An isoleucine on a target strand, touched by both a strand and a helix of the starting binder, marked this site on the tRNA threonylcarbamoyladenosine biosynthesis protein TsaE from Alphaproteobacteria. All structures and binding effects described here were computed, not measured in a laboratory.

Target sequence: MLVRSIEQLKKVSIRLAEKLRPNDTIFLEGEIGSGKTTLCRYLINHLQKKNKLPITNVPSPTFNIVYEYFLKNTKVMHYDLYRINNVNELKNLDLPNDNKKEIKIIEWPNLLKKKFNNKIEIKIKFGKKTTERVVNIKGHGKLKEFNINEI

Starting minibinder, 72 residues: MVPPVAMKVLPPTERARRELERFLERLVREHPDARVRVRERNGSVIYTIRVPAASEAEDEAVRFLEELDRDQ

Modelled complex:
């Protein structure tokens, strides 16, 4: 789908947040500056707001850092695996896992491509205009009927 | 009660680990609400930092971790 503005990206992020349930996973790919962290920030901040919690910083999880956001009955885990080269490094992050109280947002999920049955795969590409993005979204498992075009 | 934000950090070098430990000692001293947990797994050391959401401790930790990442 074509996203023409940051405001449209925010709407996409909110729609994703409303669909996610504990034990769901987002796989997120896109070039640097494409809007991955912006999508994550809107999504996580919406979940915080929905749970009547303070809005926090949502930094990019670069440099072997995992950010955890505690909601009332669930936890959002935010990973960036760009620098992860092997399965042993994934084990140090406790990935993969089947934690029923977690929502996982995983940037650059290459080593986990066939893991997690209930997931949404998101690919963000630059469009023709500098404010535009092409966002491809595909659901799997319980999420395979997900349709973002019904905004 | 404000729920925390947590950060799991796996420093890639001994220098980064030492810098992180010095920062964490200061963070806990200056922010009684901050909690730090250290675990060793498979020859790696994993630091878990828990701070109150939307707090000065959160801002300081995020800022430090961004600087630490930039120095690598």
């Amino acid at each position: 789908m074509l996203v023409r503005s940051i405001e449209q990206l925010k709407k996409v992020s909110i729609r994703l947040a409303e669909k996610l349930r504990p034990n769901d996973t987002i796989f997120l790919e896109g070039e640097i500056g494409s809007g991955k962290t912006t999508l994550c920030r809107y999504l996580i901040n919406h979940l915080q707001k929905k749970n009547k919690l303070p809005i926090t910083n949502v930094p990019s999880p670069t440099f072997n850092i995992v950010y955890e956001y505690f909601l009332k009955n669930t936890k959002v885990m935010h990973y960036d695996l760009y620098r992860i080269n092997n399965v042993n490094e994934l084990k140090n992050l406790d990935l993969p896992n089947d934690n029923k109280k977690e929502i996982k947002i995983i940037e650059w999920p290459n080593l986990l491509k066939k893991k997690f049955n209930n997931k949404i795969e998101i690919k963000i590409k630059f469009g023709k205009k500098t404010t535009e993005r092409v966002v491809n979204i595909k659901g799997h498992g319980k999420l395979k009927e997900f349709n973002i075009n019904e905004i | 009660m404000v729920p925390p934000v947590a950060m799991k950090v796996l420093p890639p070098t001994e220098r980064a680990r030492r810098e992180l430990e010095r920062f964490l000692e200061r963070l806990v001293r200056e922010h009684p609400d901050a909690r730090v947990r250290v675990r060793e797994r498979n020859g790696s050391v994993i630091y878990t930092i828990r701070v109150p959401a939307a707090s000065e401790a959160e801002d300081e930790a995020v800022r430090f971790l961004e600087e630490l990442d930039r120095d690598q």

The binder's first strand paired with the target through backbone hydrogen bonds to N64, V66 and E68. Its second helix lay across target N57, P59, F63 and that isoleucine, I65, while the hairpin between its second and third strands met target N92 and D94. Each variant was compared with its parent, the best design up to that point.

The first variant combined P12G, N42D and S44T. Binder P12 had rested against target F63, while N42 and S44 had both hydrogen-bonded to target N92. These substitutions were predicted to leave the binder holding the target far less tightly. No reliable pose emerged. A looser backbone at the glycine or disturbed bonding around target N92 could have been responsible.

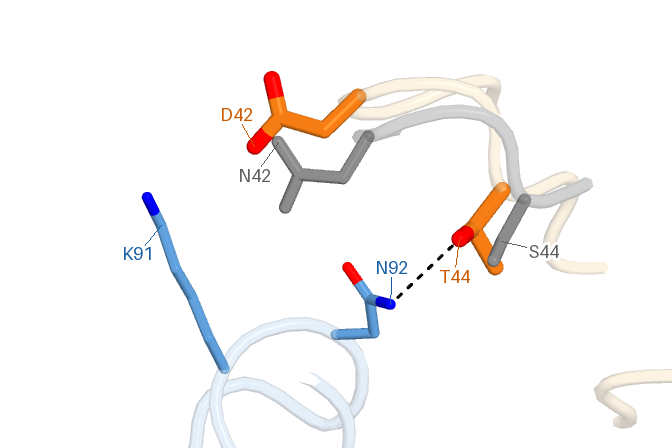
Binder S44T and N42D beside target K91 and N92, with old side chains gray, new ones orange and target residues blue. Each close-up shows one of several predicted models, with close polar atoms joined by dashes; the text counts only contacts that most of the models share.

A54G and D69E came next. Binder A54 had grazed target P54, I55 and T56, and D69 had contacted target T62 and F63, with a hydrogen bond to T62 and a salt bridge to R83. For this binder, the pair hindered predicted binding. G54 only brushed target T56, E69 kept just the packing against T62, and binder E58 lost its bond to the target N57 backbone. Either a more flexible loop or a poorly partnered glutamate may have unsettled the helix.

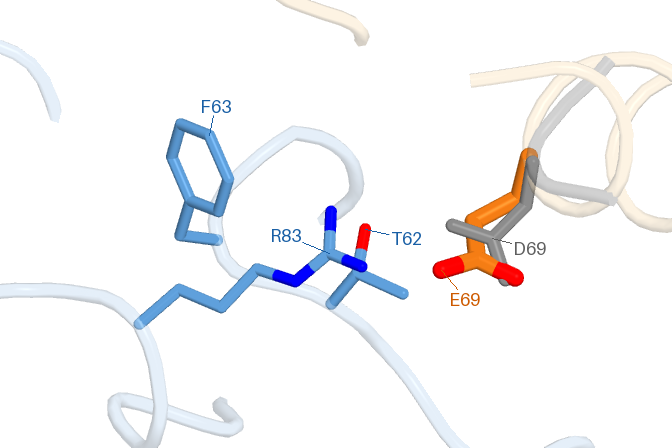
Binder D69E near target T62, F63 and R83.

K8N and A16N replaced a lysine that paired with the target V66 backbone and formed salt bridges to E68 and D94, and an alanine that scarcely reached target F63. With both, the binder was expected to grip the target much worse. The complex could not be modelled with confidence. Removing a positive charge beside two target acids was a plausible cause, though K8N was never tested alone.

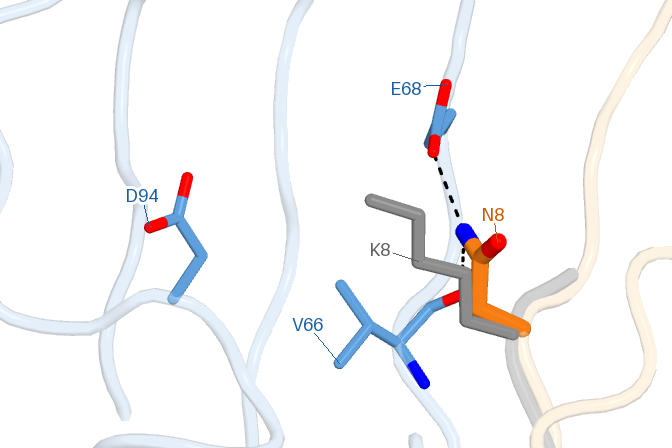
Binder K8N with target V66, E68 and D94.

P4M, N42L and L68F changed residues that had met target F70, N92 and F63, respectively. The computed interaction with this variant suffered badly, and its placement was uncertain. Leucine could not have supplied the asparagine's side-chain hydrogen bond, but the other substitutions may have mattered as much.

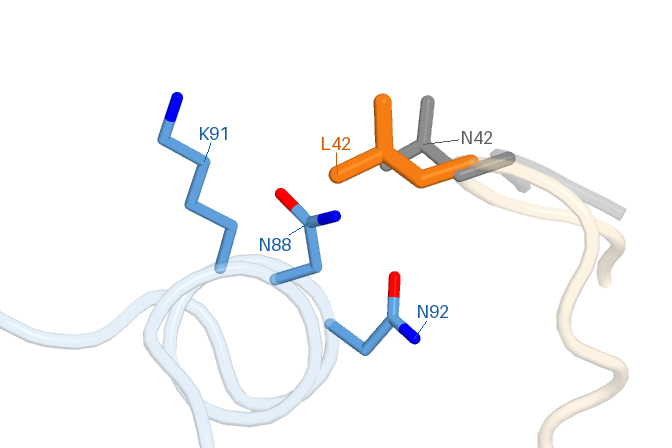
Binder N42L near target N88, K91 and N92.

L68F was also paired with V2F, at a valine that had leaned on target P54. In the computation, this appeared to compromise binding severely. There was no dependable structure to explain why, and although L68F had now featured in two losses, its own effect remained unresolved.

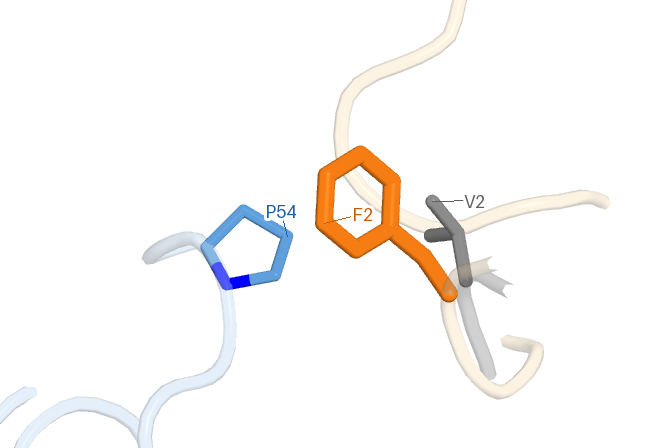
Binder V2F beside target P54.

V2T and V9I altered the binder valines lying against target P54 and I65. The model suggested that they left affinity lower than before. T2 made no lasting contact, I9 met target F63 in place of I65, and binder D69 stopped packing against target T62. Threonine may have been too polar for the proline ring, and isoleucine too large for the valine's niche.

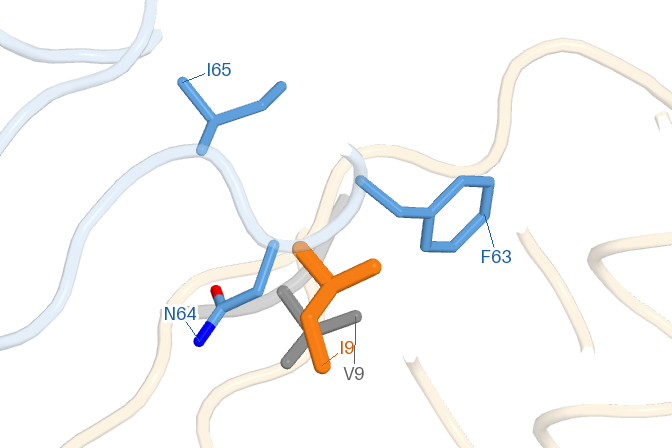
Binder V9I among target F63, N64 and I65.

P3V and L65Y replaced a proline touching target L53 and a helix leucine touching target I65. By prediction, they probably left the binder attached far less tightly. No convincing pose was found. A bulky, polar-tipped tyrosine may have fitted poorly where the binder's helix and strand converged on target I65.

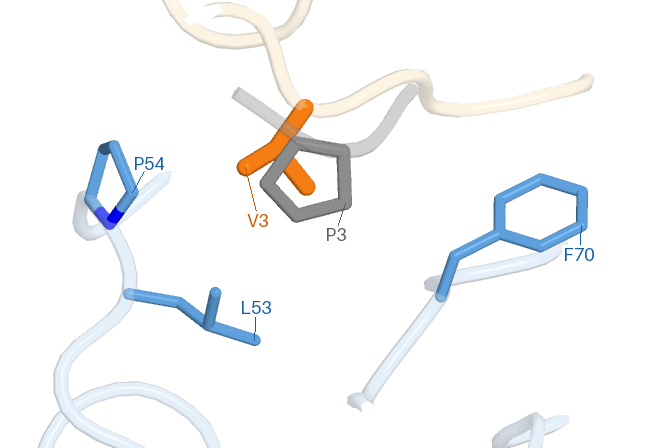
Binder P3V near target L53, P54 and F70.

V5K and L10Q put polar side chains where binder V5 had packed against target T56 and Y69, and L10 against N92 and L93. L10 had also paired with the target N64 backbone. For this binder, the substitutions greatly hindered modelled binding, and no trustworthy complex resulted. They likely removed nonpolar cover from both ends of the strand pairing.

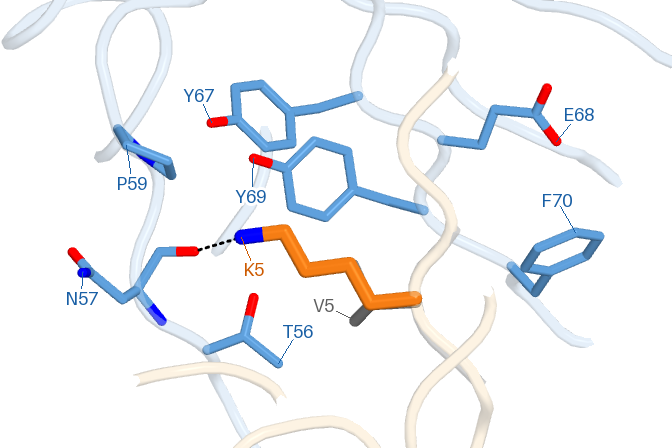
Binder V5K with target residues including T56, Y67 and Y69.

V9M and R41M exchanged the valine against target I65 and the arginine salt-bridged to target D94. With these methionines, the binder's predicted grip was far worse. Its position on the target was unresolved. Crowding at binder position 9 and loss of the charge pair were both reasonable explanations.

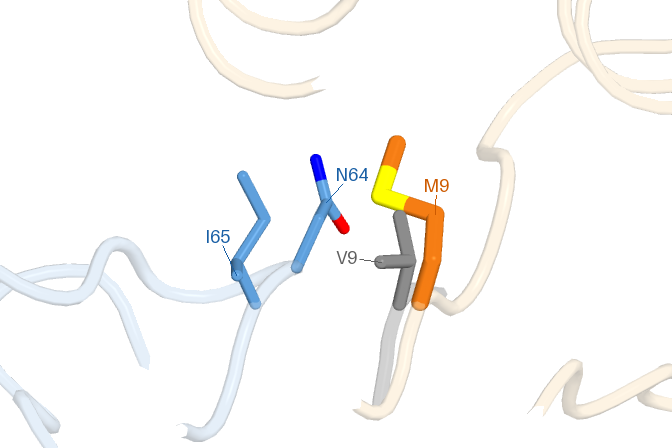
Binder V9M beside target N64 and I65.

E58Y and D69Q, still on the starting design, removed two acids from the second helix. Binder E58 had hydrogen-bonded to the backbone and side chain of target N57, and D69 had engaged target T62, F63 and R83. The predicted interaction benefited, and this variant became the parent. Y58 kept the backbone bond and packed against target N57 and Y67. Q69 bonded to target T62 and packed against T62 and I65, without the R83 salt bridge. Elsewhere, binder V5 lost target T56, and binder D59 lost its bond to N57. The added packing may have outweighed these losses, though neither substitution could be credited alone.

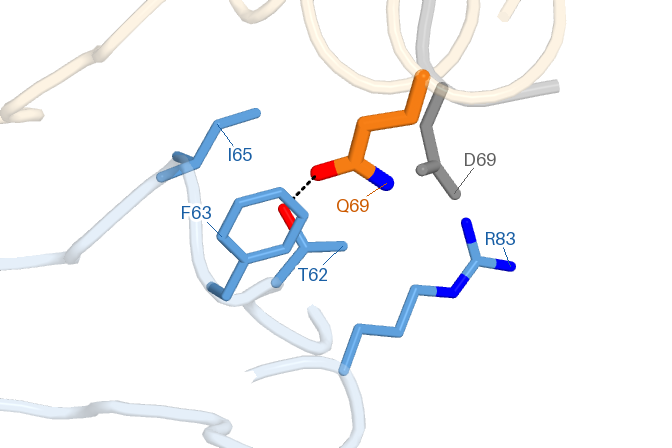
Binder D69Q with target T62, F63, I65 and R83.

A54P and L68W followed. In the new parent, binder A54 only skimmed target P54, I55 and T56, and L68 had no persistent partner. The computed binding appeared to gain, and both substitutions were carried forward. The binder's new proline settled against the target's own P54, W68 reached target I65, and the binder L10 backbone gained a further hydrogen bond to target N64. Proline may have stiffened the loop, consistent with the earlier loss involving glycine there, while tryptophan may have spanned a gap that leucine could not.

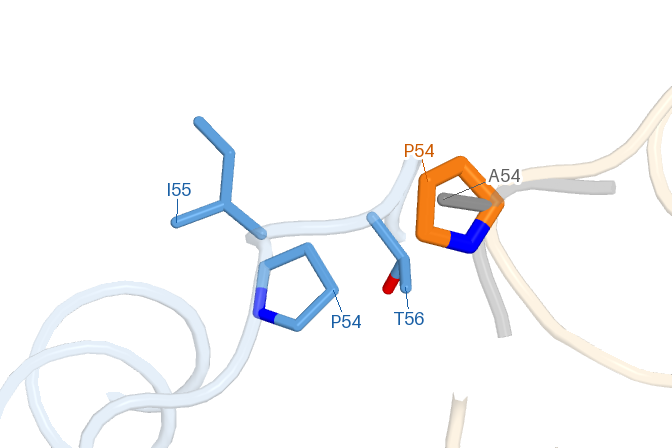
Binder A54P near target P54, I55 and T56.

P3E, A6S and P12A changed the first strand and its flanking loops. Binder P3 had touched target L53, A6 had paired with the target E68 backbone and packed against E68 and F70, and P12 had only grazed target N64. The model suggested higher affinity than before, making this variant the parent. E3 lay against target L53, F70 and K72. S6 kept its hold on target E68 but not F70, and A12 made no stable contact. The glutamate's longer reach and its charge near a target lysine offered a likely explanation, although no salt bridge was seen and the three effects were not separated.

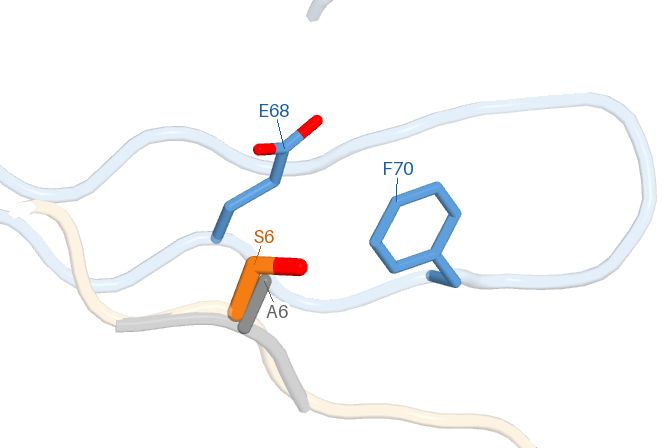
Binder A6S beside target E68 and F70.

V2I, R41G and L65Y were made on that parent. Binder V2 and L65 had touched target P54 and I65, and R41 had bonded to the target K91 backbone as well as bridging to D94. The set was expected to leave the binder holding on much less tightly, and it gave no reliable pose. Glycine could not have replaced the arginine's side-chain interactions, and tyrosine may again have crowded target I65.

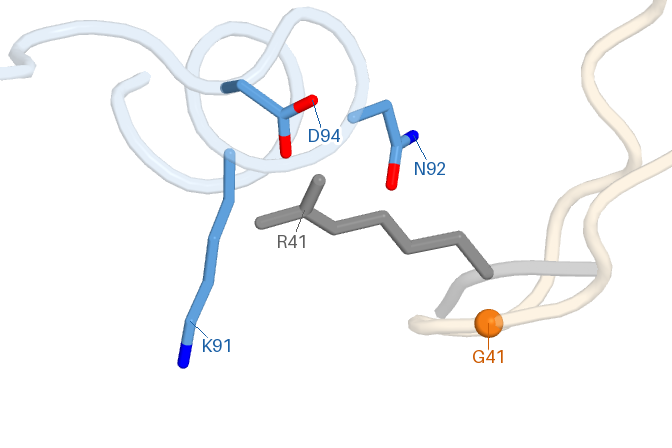
Binder R41G with target K91, N92 and D94.

V9M returned with R50V and A53F. Binder V9 had met target I65, R50 had lain against target F70, and A53 had brushed target T56. For this binder, the combination strongly hindered predicted binding. No contacts could be assigned with confidence. The result fitted a size limit at binder position 9, but lost cover on target F70 or the new phenylalanine could also have contributed.

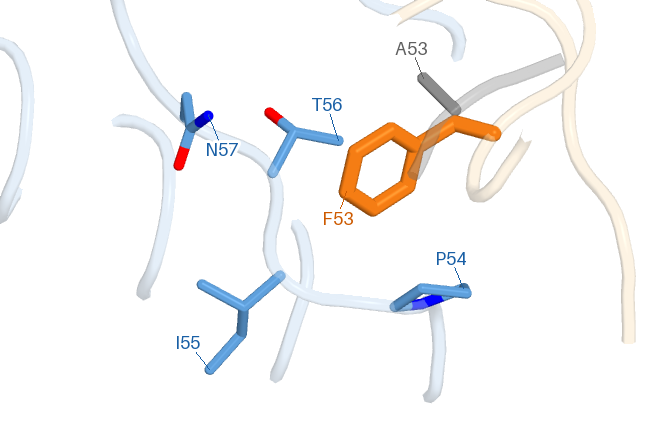
Binder A53F near target P54, I55, T56 and N57.

E3Y and L65Q replaced the glutamate against target L53, F70 and K72 and the leucine against target I65. With them, the binder was modelled to grip far worse, and it could not be placed reliably. Glutamine may have been a poor substitute in the leucine's nonpolar contact, while tyrosine removed the charge near target K72.

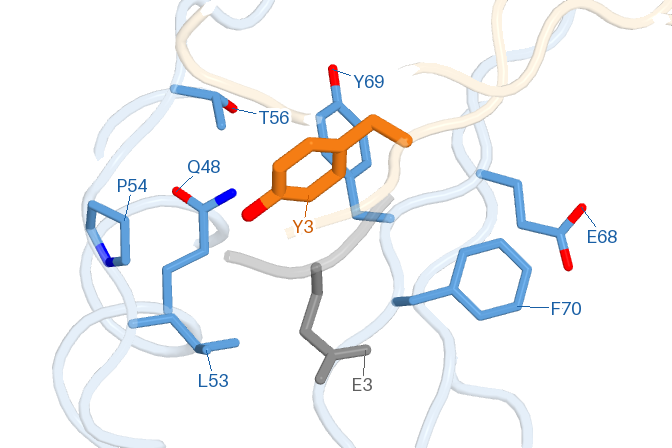
Binder E3Y, laid onto the parent's pose, with target residues including L53, P54 and F70.

E3Y was also combined with M7F, at a methionine that had packed against target Y67. The computed interaction suffered greatly. F7 still met target Y67, but Y3 merely brushed F70, having lost L53 and K72. Binder P4 no longer packed against target F70, S6 traded packing on target E68 for another hydrogen bond to it, and V5 regained target T56. This pointed to a loosened N-terminal segment, although M7F may have shared responsibility.

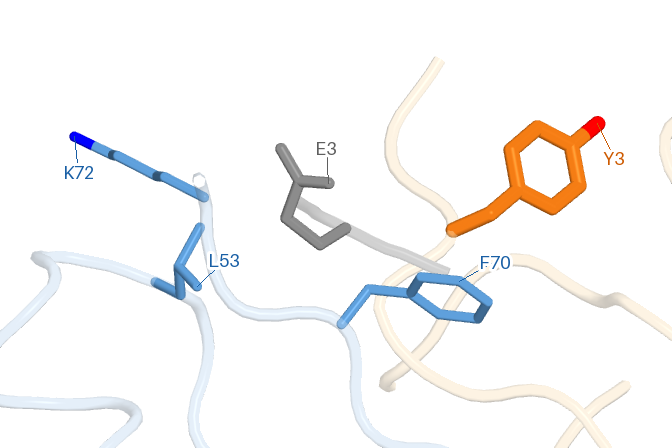
Binder E3Y beside target L53, F70 and K72.

The best design overall carried P3E, A6S, P12A, A54P, E58Y, L68W and D69Q. It was predicted to bind far better than the start, with a confidently modelled interface.

Final sequence: MVEPVSMKVLPATERARRELERFLERLVREHPDARVRVRERNGSVIYTIRVPAPSEAYDEAVRFLEEWQRDQ

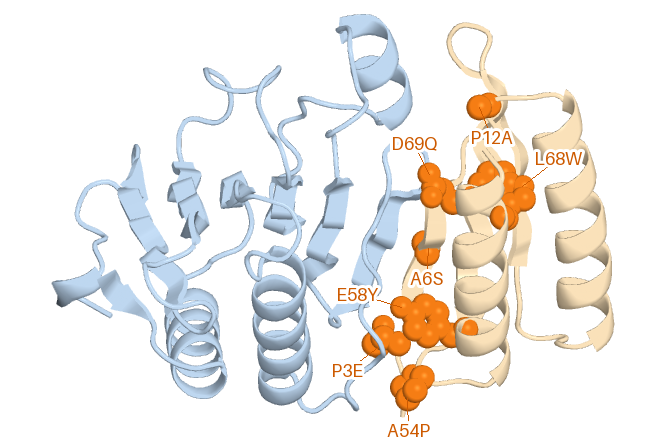
The whole final complex, with the target pale blue, the binder pale orange and side chains that differ from the start as orange spheres.

The predictions favored a binder strand paired along the backbone of target N64, V66, E68 and F70, with nonpolar side chains at binder positions 5, 7 and 10. Around target I65, they favored aliphatic V9 and L65, joined by the longer W68 and neutral Q69. Toward the other end, the best design placed V2 and a rigid proline against target P54, a glutamate near target F70 and K72, and a tyrosine on target N57. In the hairpin, it kept positively charged R41 for target D94 and small, polar S44 for target N92. It did without the starting contacts to target F63 and R83 and the salt bridges of binder K8.

The predictions disfavored variants that enlarged binder V9, put tyrosine or glutamine at position 65, removed R41, put tyrosine at position 3, or made positions 5 and 10 polar. Variants replacing binder V2, K8 or N42 also fared poorly. Every substitution came with others, so each single-position preference remained an inference, best supported where it recurred with different partners.